User: How does this starting nanobody sit on its target, an HTH arsR-type domain-containing protein from Rickettsiaceae bacterium 4572_127?

Target: MYSINTNFNVIFKAISYKTRTDILKLISKQNNLCLMDLTEKLKMGKQTLEFHLKILKSAGLIISKRSKEKILLSCNKKQINSCFKEFTKFIN

Starting design: QVQLQESGGGLVQTGGSLRLSCKASGRTLFIYDMAWSRQAPGKQREFVASINWDDGDTYYSGSVKGRFTVSRDNAKETVYLQMNDLKPEDSAVYYCAAEAFELFSSSSRGTEYWGRGTQVTVSS

This is the structural model for those sequences.
Amino acid sequence: MYSINTNFNVIFKAISYKTRTDILKLISKQNNLCLMDLTEKLKMGKQTLEFHLKILKSAGLIISKRSKEKILLSCNKKQINSCFKEFTKFIN
Amino acid sequence: QVQLQESGGGLVQTGGSLRLSCKASGRTLFIYDMAWSRQAPGKQREFVASINWDDGDTYYSGSVKGRFTVSRDNAKETVYLQMNDLKPEDSAVYYCAAEAFELFSSSSRGTEYWGRGTQVTVSS
């Protein structure tokens, strides 16, 4: 009997939108980007970026850390990998 | 606009143990670090331990390393400090702190929030 307490539905909802997968792709390729870098690279207003970052962070898909004068963001690859492994088990 | 409430303090004998809790409430979504600090009478507040909210990485001051353990339960929005092998010099008011980021703030560091503290007294 496997656990019924999984996060994969929350994670799938969070990544089912192009803007959010673009954010994850960008921060996975360029480790430790700050918030200012994201608005510039994505050509996105701060309010729109904040909306999407809230969804990603609440799903556990981004890691935020302080580095001196900046907040740096990175992709939580362990959580993403765990989600796909859990889902594969769930349907097999 | 994060509120923090510490609990679990009290009186304990040298060599004993206590577990402190800090419950976060309010706009907690963008918390990225939680920390414990302490202040003994007549002394400056000093860092004790911290934990990254997202990946669980921990950091300890040298004076508590190996004796204290910080942990978190994100579902309960709570951070813990397990204090073992307590010494009289560990007596202090223990404060919980949180750092949260805001995209619209002019500060690149984010905003720091503090609890009211909980007293720990270690008797000899």

Reply: In CDR2, Asp54 forms a salt bridge with target Lys57, while Asp55 and Asp57 pair with target Lys65. Phe30 in CDR1 rests on the target helix bearing Glu50 and Leu53, and CDR3 covers target Leu35 and Ile71. Numbering is sequential along each chain, not by an antibody scheme. All structures and binding effects here are computed rather than measured.

User: Are Y32N and L103F likely to reinforce the interaction?

Reply: Yes, it is predicted to be reinforced, and this becomes the working design. Asn32 adds a hydrogen bond to target Ser64. Phe103 keeps leucine's contacts with target Leu35 and Glu50 and also reaches Leu53, Lys54, Lys57 and Leu73, partly at the expense of binder Phe30. The ring plausibly fills this patch better, though either mutation could be responsible.

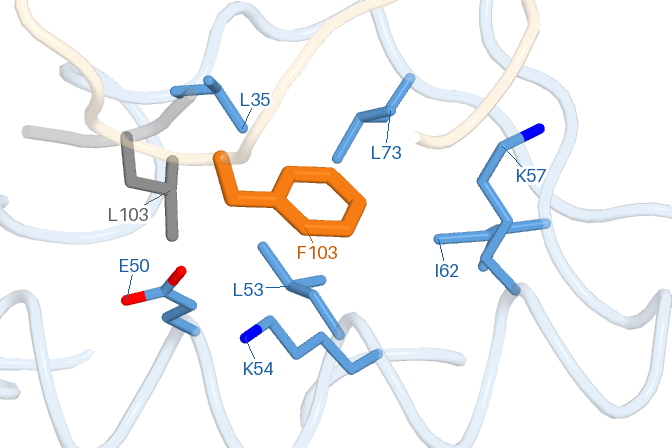
L103F is shown with the old side chain gray, the new one orange, and target residues including Leu35, Leu53 and Leu73 blue. In every panel, a dashed line is a polar contact in that particular model; a bond that most other predictions lack is treated as absent in the text.

User: Assuming a D54T, S108L variant were built, would it beat the working design?

Reply: Probably not; it is predicted to fall far short, with no reliable placement on the target. Ser108 only grazes the target, whereas Asp54 pairs with target Lys57 and hydrogen-bonds to Ser64's backbone and side chain. Losing that carboxylate is the likelier cause.

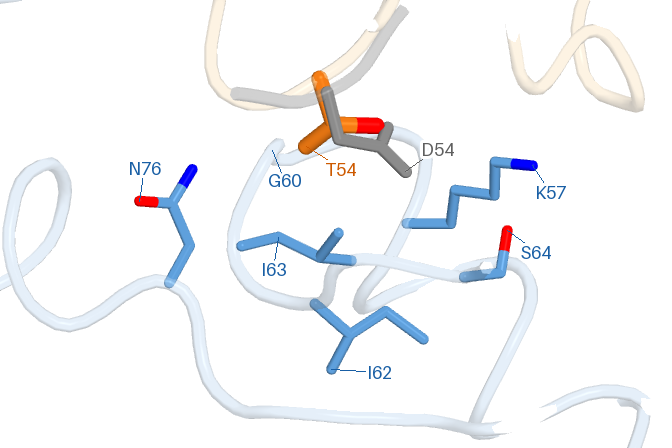
D54T is shown near target Lys57, Ile63 and Ser64.

User: True or false: N32Q with N52T would outperform the working design.

Reply: False, it is expected to underperform badly. Both asparagines hydrogen-bond to target Ser64, Asn52 to its backbone. Longer glutamine and branched threonine may miss that geometry, but no trustworthy bound structure emerges to show it.

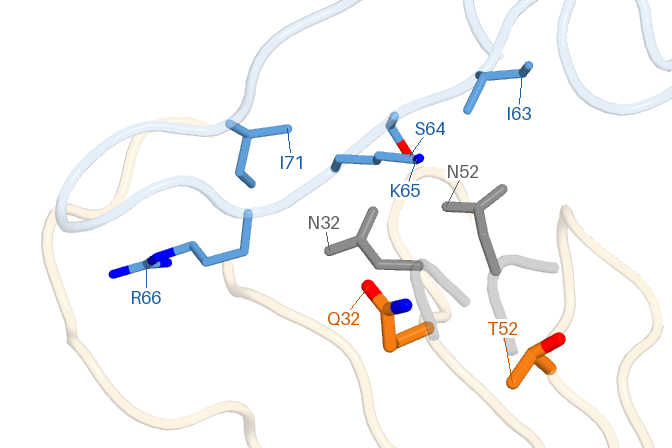
N32Q and N52T appear beside target Ser64, Lys65 and Ile71.

User: I'm curious whether F103Y with G110R holds the target more firmly.

Reply: No, far less firmly in the prediction. The binder shifts, and Tyr103 keeps only target Leu35 from phenylalanine's broad patch. Arg110 replaces a barely engaged glycine and presses against target Arg66. A poorly accommodated hydroxyl and repulsion between the arginines could both contribute.

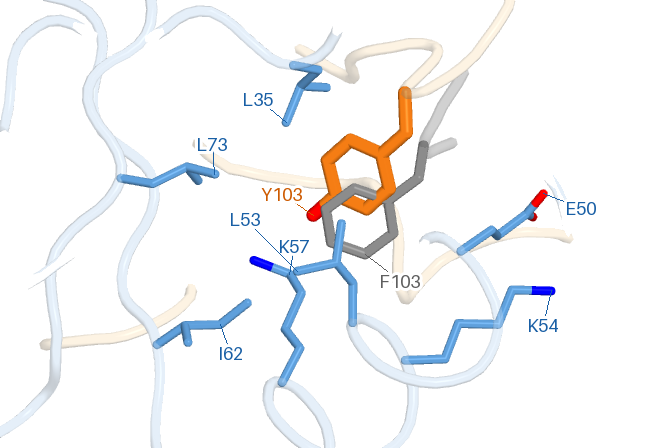
F103Y is shown among target Leu35, Glu50, Leu53 and Leu73.

User: Tell me whether F101I gains or loses affinity.

Reply: Neither; predicted affinity is about the same, so the working design stands. Ile101 keeps target Ile71 but gives up the ring's contacts with Lys57 and Ser64. Binder Phe103 also loses some packing, while Leu29 meets target Lys54. A ring at 101 seems dispensable.

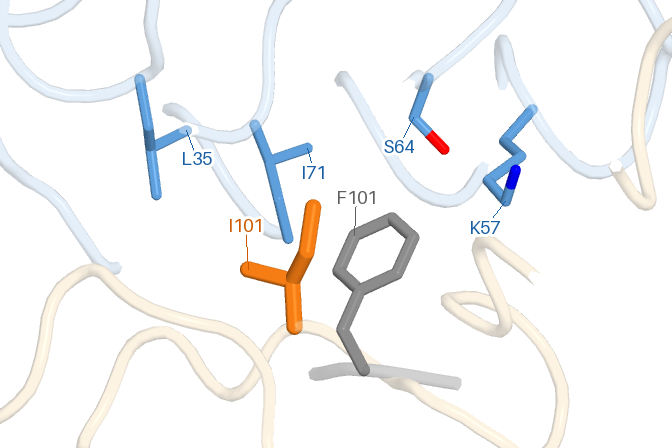
F101I appears with target Leu35, Lys57, Ser64 and Ile71.

User: Does F30Y improve complementarity at the interface?

Reply: No, modelled binding worsens. Tyr30 gains a hydrogen bond to target Lys54 but leaves Lys57, and binder Asn52 loses its bond to the target backbone. The new bond apparently does not repay the rearrangement.

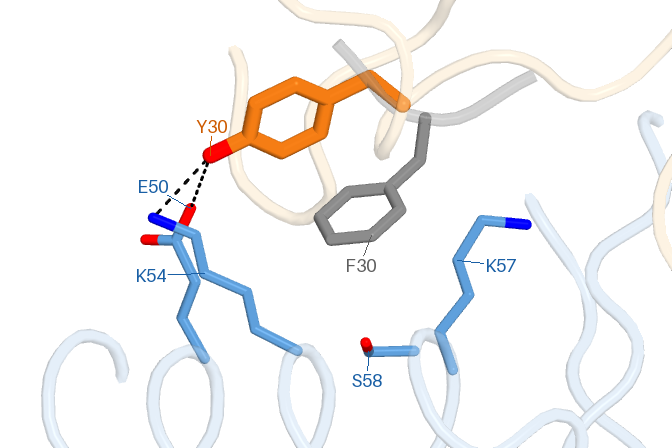
F30Y is shown beside target Glu50, Lys54 and Lys57.

User: Are N32D and D54N likely to reinforce the interaction?

Reply: No, it is predicted to be severely undermined, and no dependable complex emerges. Asn54 lacks the charge that pairs with target Lys57, while Asp32 puts a charge where a neutral amide bonds to target Ser64. Net charge is unchanged, which suggests that its placement matters.

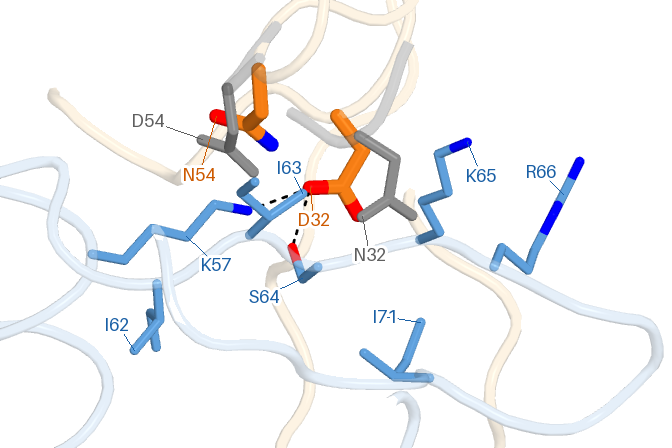
D54N and N32D appear with target Lys57, Ser64 and Lys65.

User: If built, would an N52G, D57E, F104Y variant beat the working design?

Reply: Probably not; computed binding is far worse, with no credible docking. Glycine removes Asn52's bond to target Ser64, glutamate lengthens the partner of target Lys65, and tyrosine adds a hydroxyl to a ring lying against target Leu35 and Leu49. This round cannot separate their effects.

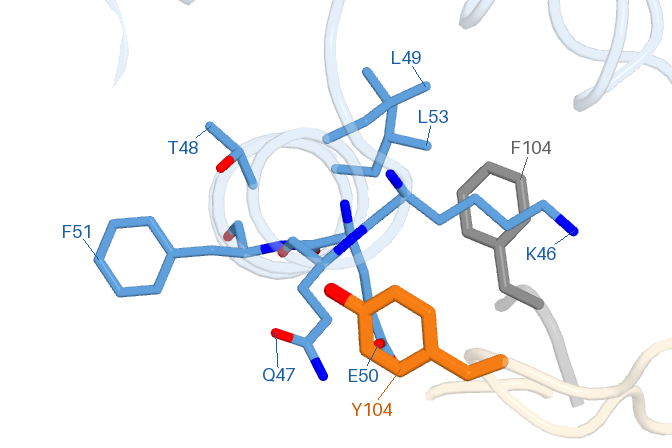
F104Y, laid onto the earlier design's pose, is shown near target Lys46, Leu49 and Glu50.

User: True or false: N52T with D54M would outperform the working design.

Reply: False, it is predicted to underperform heavily and cannot be placed with confidence. Both original residues hydrogen-bond to the backbone of target Ser64, and methionine cannot replace Asp54's salt bridge. Exposed strand backbone generally needs well-positioned polar partners, which this variant probably lacks.

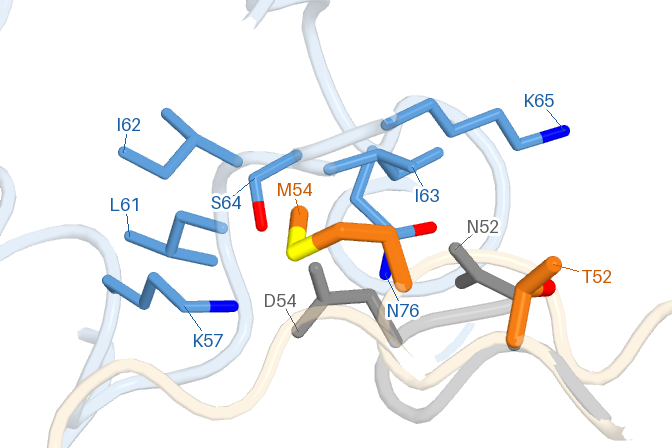
D54M and N52T, laid onto the earlier design's pose, appear near target Lys57, Ile63 and Ser64.

User: I wonder whether N32G with S108D leaves the target more firmly bound.

Reply: No, less firmly, by the prediction. Gly32 loses asparagine's hydrogen bond to target Ser64. Asp108 engages more than serine does, touching target Cys34 and bonding to the backbone of Met36 and Ile71, but binder Phe101 and Phe103 lose packing. The losses seem to outweigh the gains.

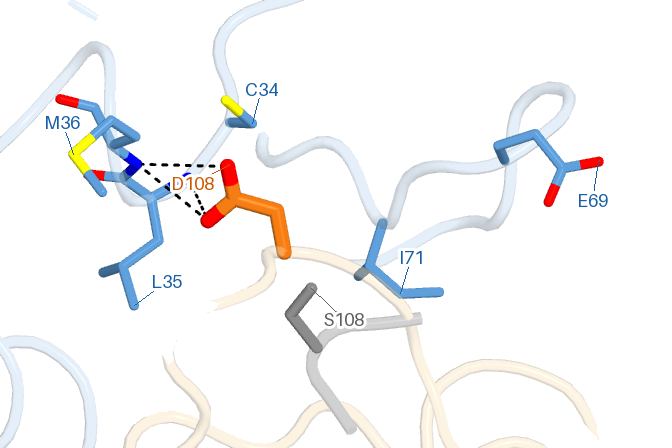
S108D is shown with target Cys34, Met36 and Ile71.

User: Tell me whether F103H with F104K gains or loses affinity.

Reply: It loses predicted affinity. The binder moves, and His103 is left with target Glu50 and a backbone-mediated bond to Lys46. Lys104 merely brushes that lysine. Both phenylalanines cover target leucines, which polar replacements probably suit less well.

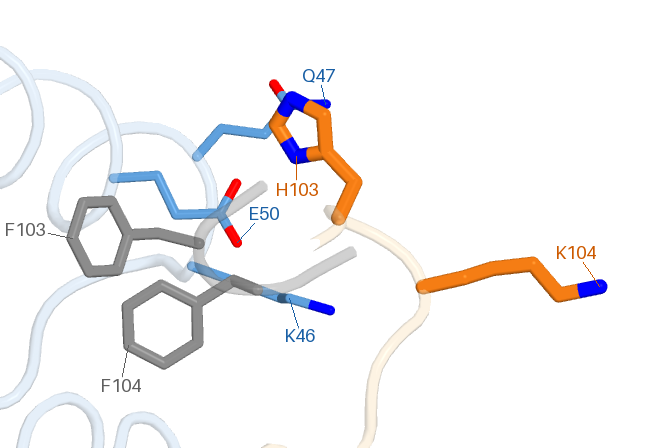
F103H and F104K appear near target Lys46, Gln47 and Glu50, with the old binder laid onto the new pose.

User: Do L29S, F101I and R109E improve complementarity?

Reply: Yes, modelled binding improves, and all three enter the working design. Ser29 touches target Lys54, where leucine has no steady contact. Ile101 keeps target Ser64 and Ile71 but leaves Lys57. Glu109 makes little contact, giving up arginine's salt bridge to target Glu69 but removing a positive charge near Arg66. Elsewhere, binder Phe30 regains target Glu50 and Leu53, and binder Asn32 loses its hydrogen bond. Since F101I alone is neutral, charge relief is a plausible but unisolated explanation.

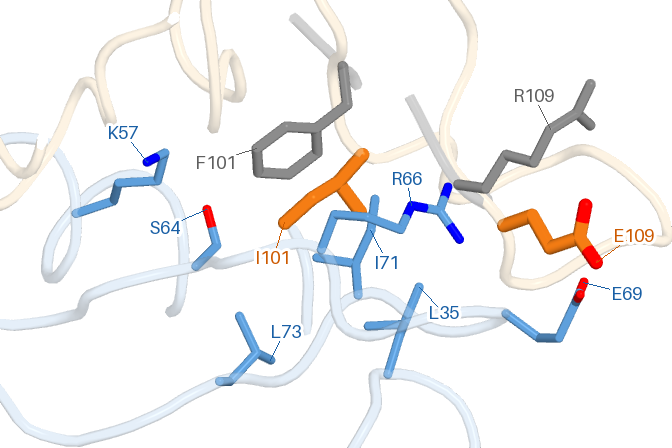
F101I and R109E are shown with target Ser64, Arg66, Glu69 and Ile71.

User: Is N32V likely to reinforce the interaction?

Reply: Yes, reinforcement is predicted, and Val32 is carried forward. Asn32 now only rests against target Ser64 and Ile71; valine keeps both and adds Lys65. A compact nonpolar group probably suits this spot better than an amide with no hydrogen bond to the target.

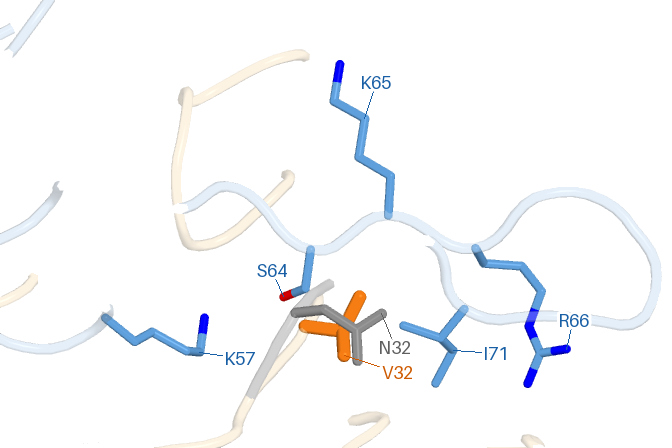
N32V appears beside target Ser64, Lys65 and Ile71.

User: Assuming an R27K, F30V variant were built, would it beat the working design?

Reply: Probably not; it is expected to fall far short. Arg27 forms a salt bridge with target Glu50, whereas Lys27 sits near the like-charged target Lys54. Val30 scarcely reaches the helix that Phe30 covers. Both charge pairing and packing appear to suffer.

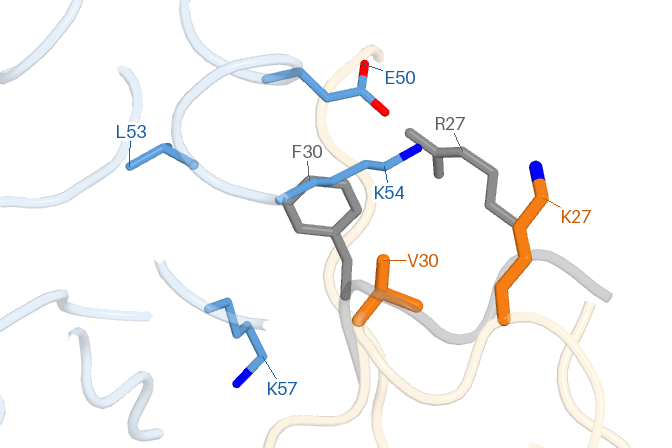
F30V and R27K are shown with target Glu50, Leu53, Lys54 and Lys57.

User: True or false: F30Y with S105A would outperform the working design.

Reply: False, it is predicted to underperform. Tyr30 hydrogen-bonds to target Glu50 but abandons Leu53 and Lys57. Ala105 retains serine's backbone bond to target Lys46. Tyrosine is the likelier cause, given its earlier result alone.

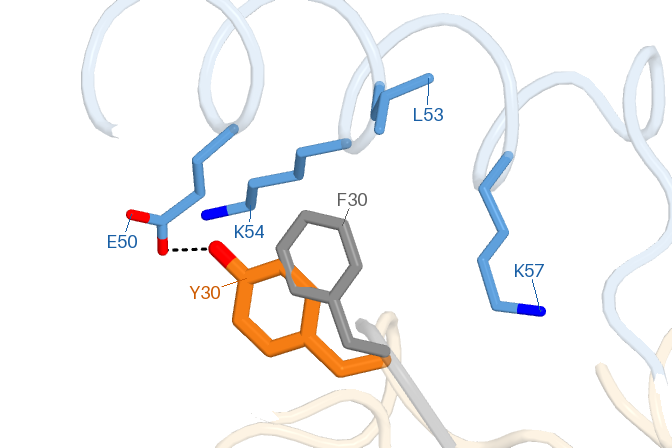
F30Y appears among target Glu50, Leu53, Lys54 and Lys57.

User: I'm curious whether E99L with A100S holds the target more firmly.

Reply: Yes, more firmly as modelled, and both join the working design. Leu99 trades glutamate's salt bridge with target Arg66 for packing against it, and keeps target Ile71. Binder Asp33 now pairs with that arginine, and Glu109 gains a bond to the backbone of target Leu35. Leucine may add nonpolar cover while the charge stays satisfied. Neither residue at 100 steadily touches the target, so contacts cannot explain any role it has.

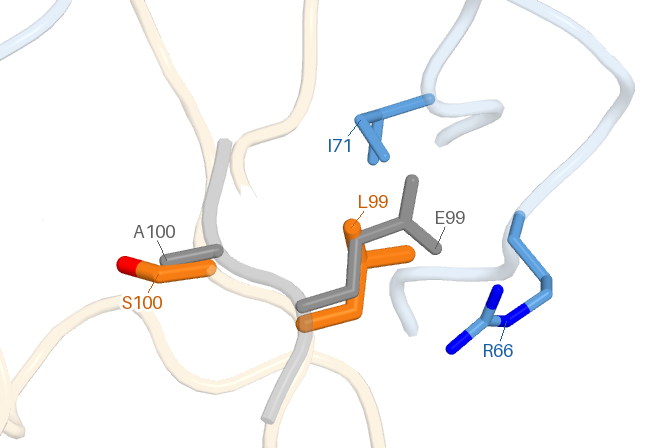
E99L and A100S are shown near target Arg66 and Ile71.

User: Tell me whether the I31Q, E109W, E112Y variant gains or loses affinity.

Reply: It loses computed affinity. Glu109 by now hydrogen-bonds to the target backbone at Leu35, Met36, Glu69 and Ile71; Trp109 only leans on target Glu69. Tyr112 replaces a salt bridge to target Arg66 with a hydrogen bond, and binder Asp33 loses its bridge too. Gln31 keeps isoleucine's backbone bond to target Lys57, so removing the acids is the likelier cost.

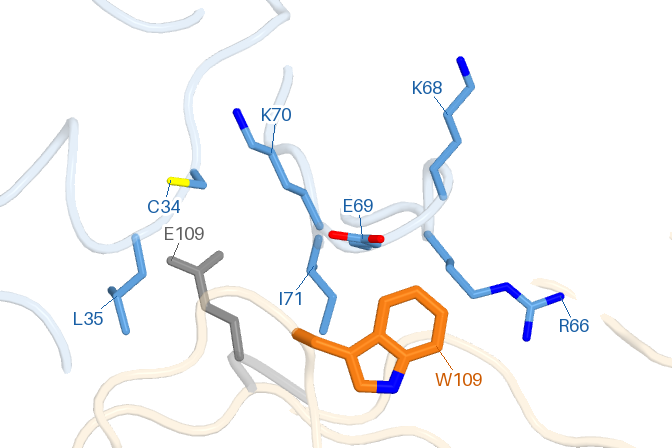
E109W appears with target Cys34, Leu35, Glu69 and Ile71.

User: Which design is best overall?

Reply: The one carrying L29S, Y32V, E99L, A100S, F101I, L103F and R109E. It is predicted to bind far better than the start, with a confidently modelled interface.

Final design: QVQLQESGGGLVQTGGSLRLSCKASGRTSFIVDMAWSRQAPGKQREFVASINWDDGDTYYSGSVKGRFTVSRDNAKETVYLQMNDLKPEDSAVYYCAALSIEFFSSSSEGTEYWGRGTQVTVSS

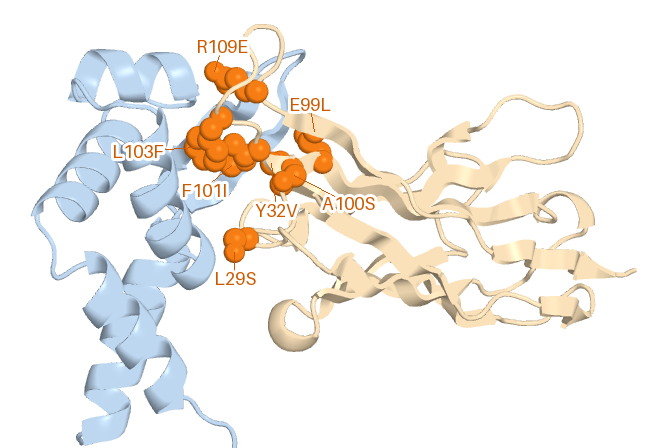
The whole final complex shows the target in pale blue, the binder in pale orange, and side chains that differ from the start as orange spheres.

User: What does this target want from a binder?

Reply: The predictions favor acids facing its basic residues: Asp54 for target Lys57, Asp55 and Asp57 for target Lys65, and Asp33 and Glu112 for target Arg66. Binder Arg27 answers target Glu50, while Asn52, Asp54 and Glu109 engage the target's backbone.

For packing, they favor binder phenylalanines at 30, 103 and 104 against the helix, and aliphatic side chains at 32, 99 and 101 around target Ile71. They disfavor tyrosine at 30 and, judging only from combined mutations, shrinking Phe30, replacing Asn52 or Asp54, making 103 or 104 more polar, and putting positive charge beside target Arg66 or Lys54.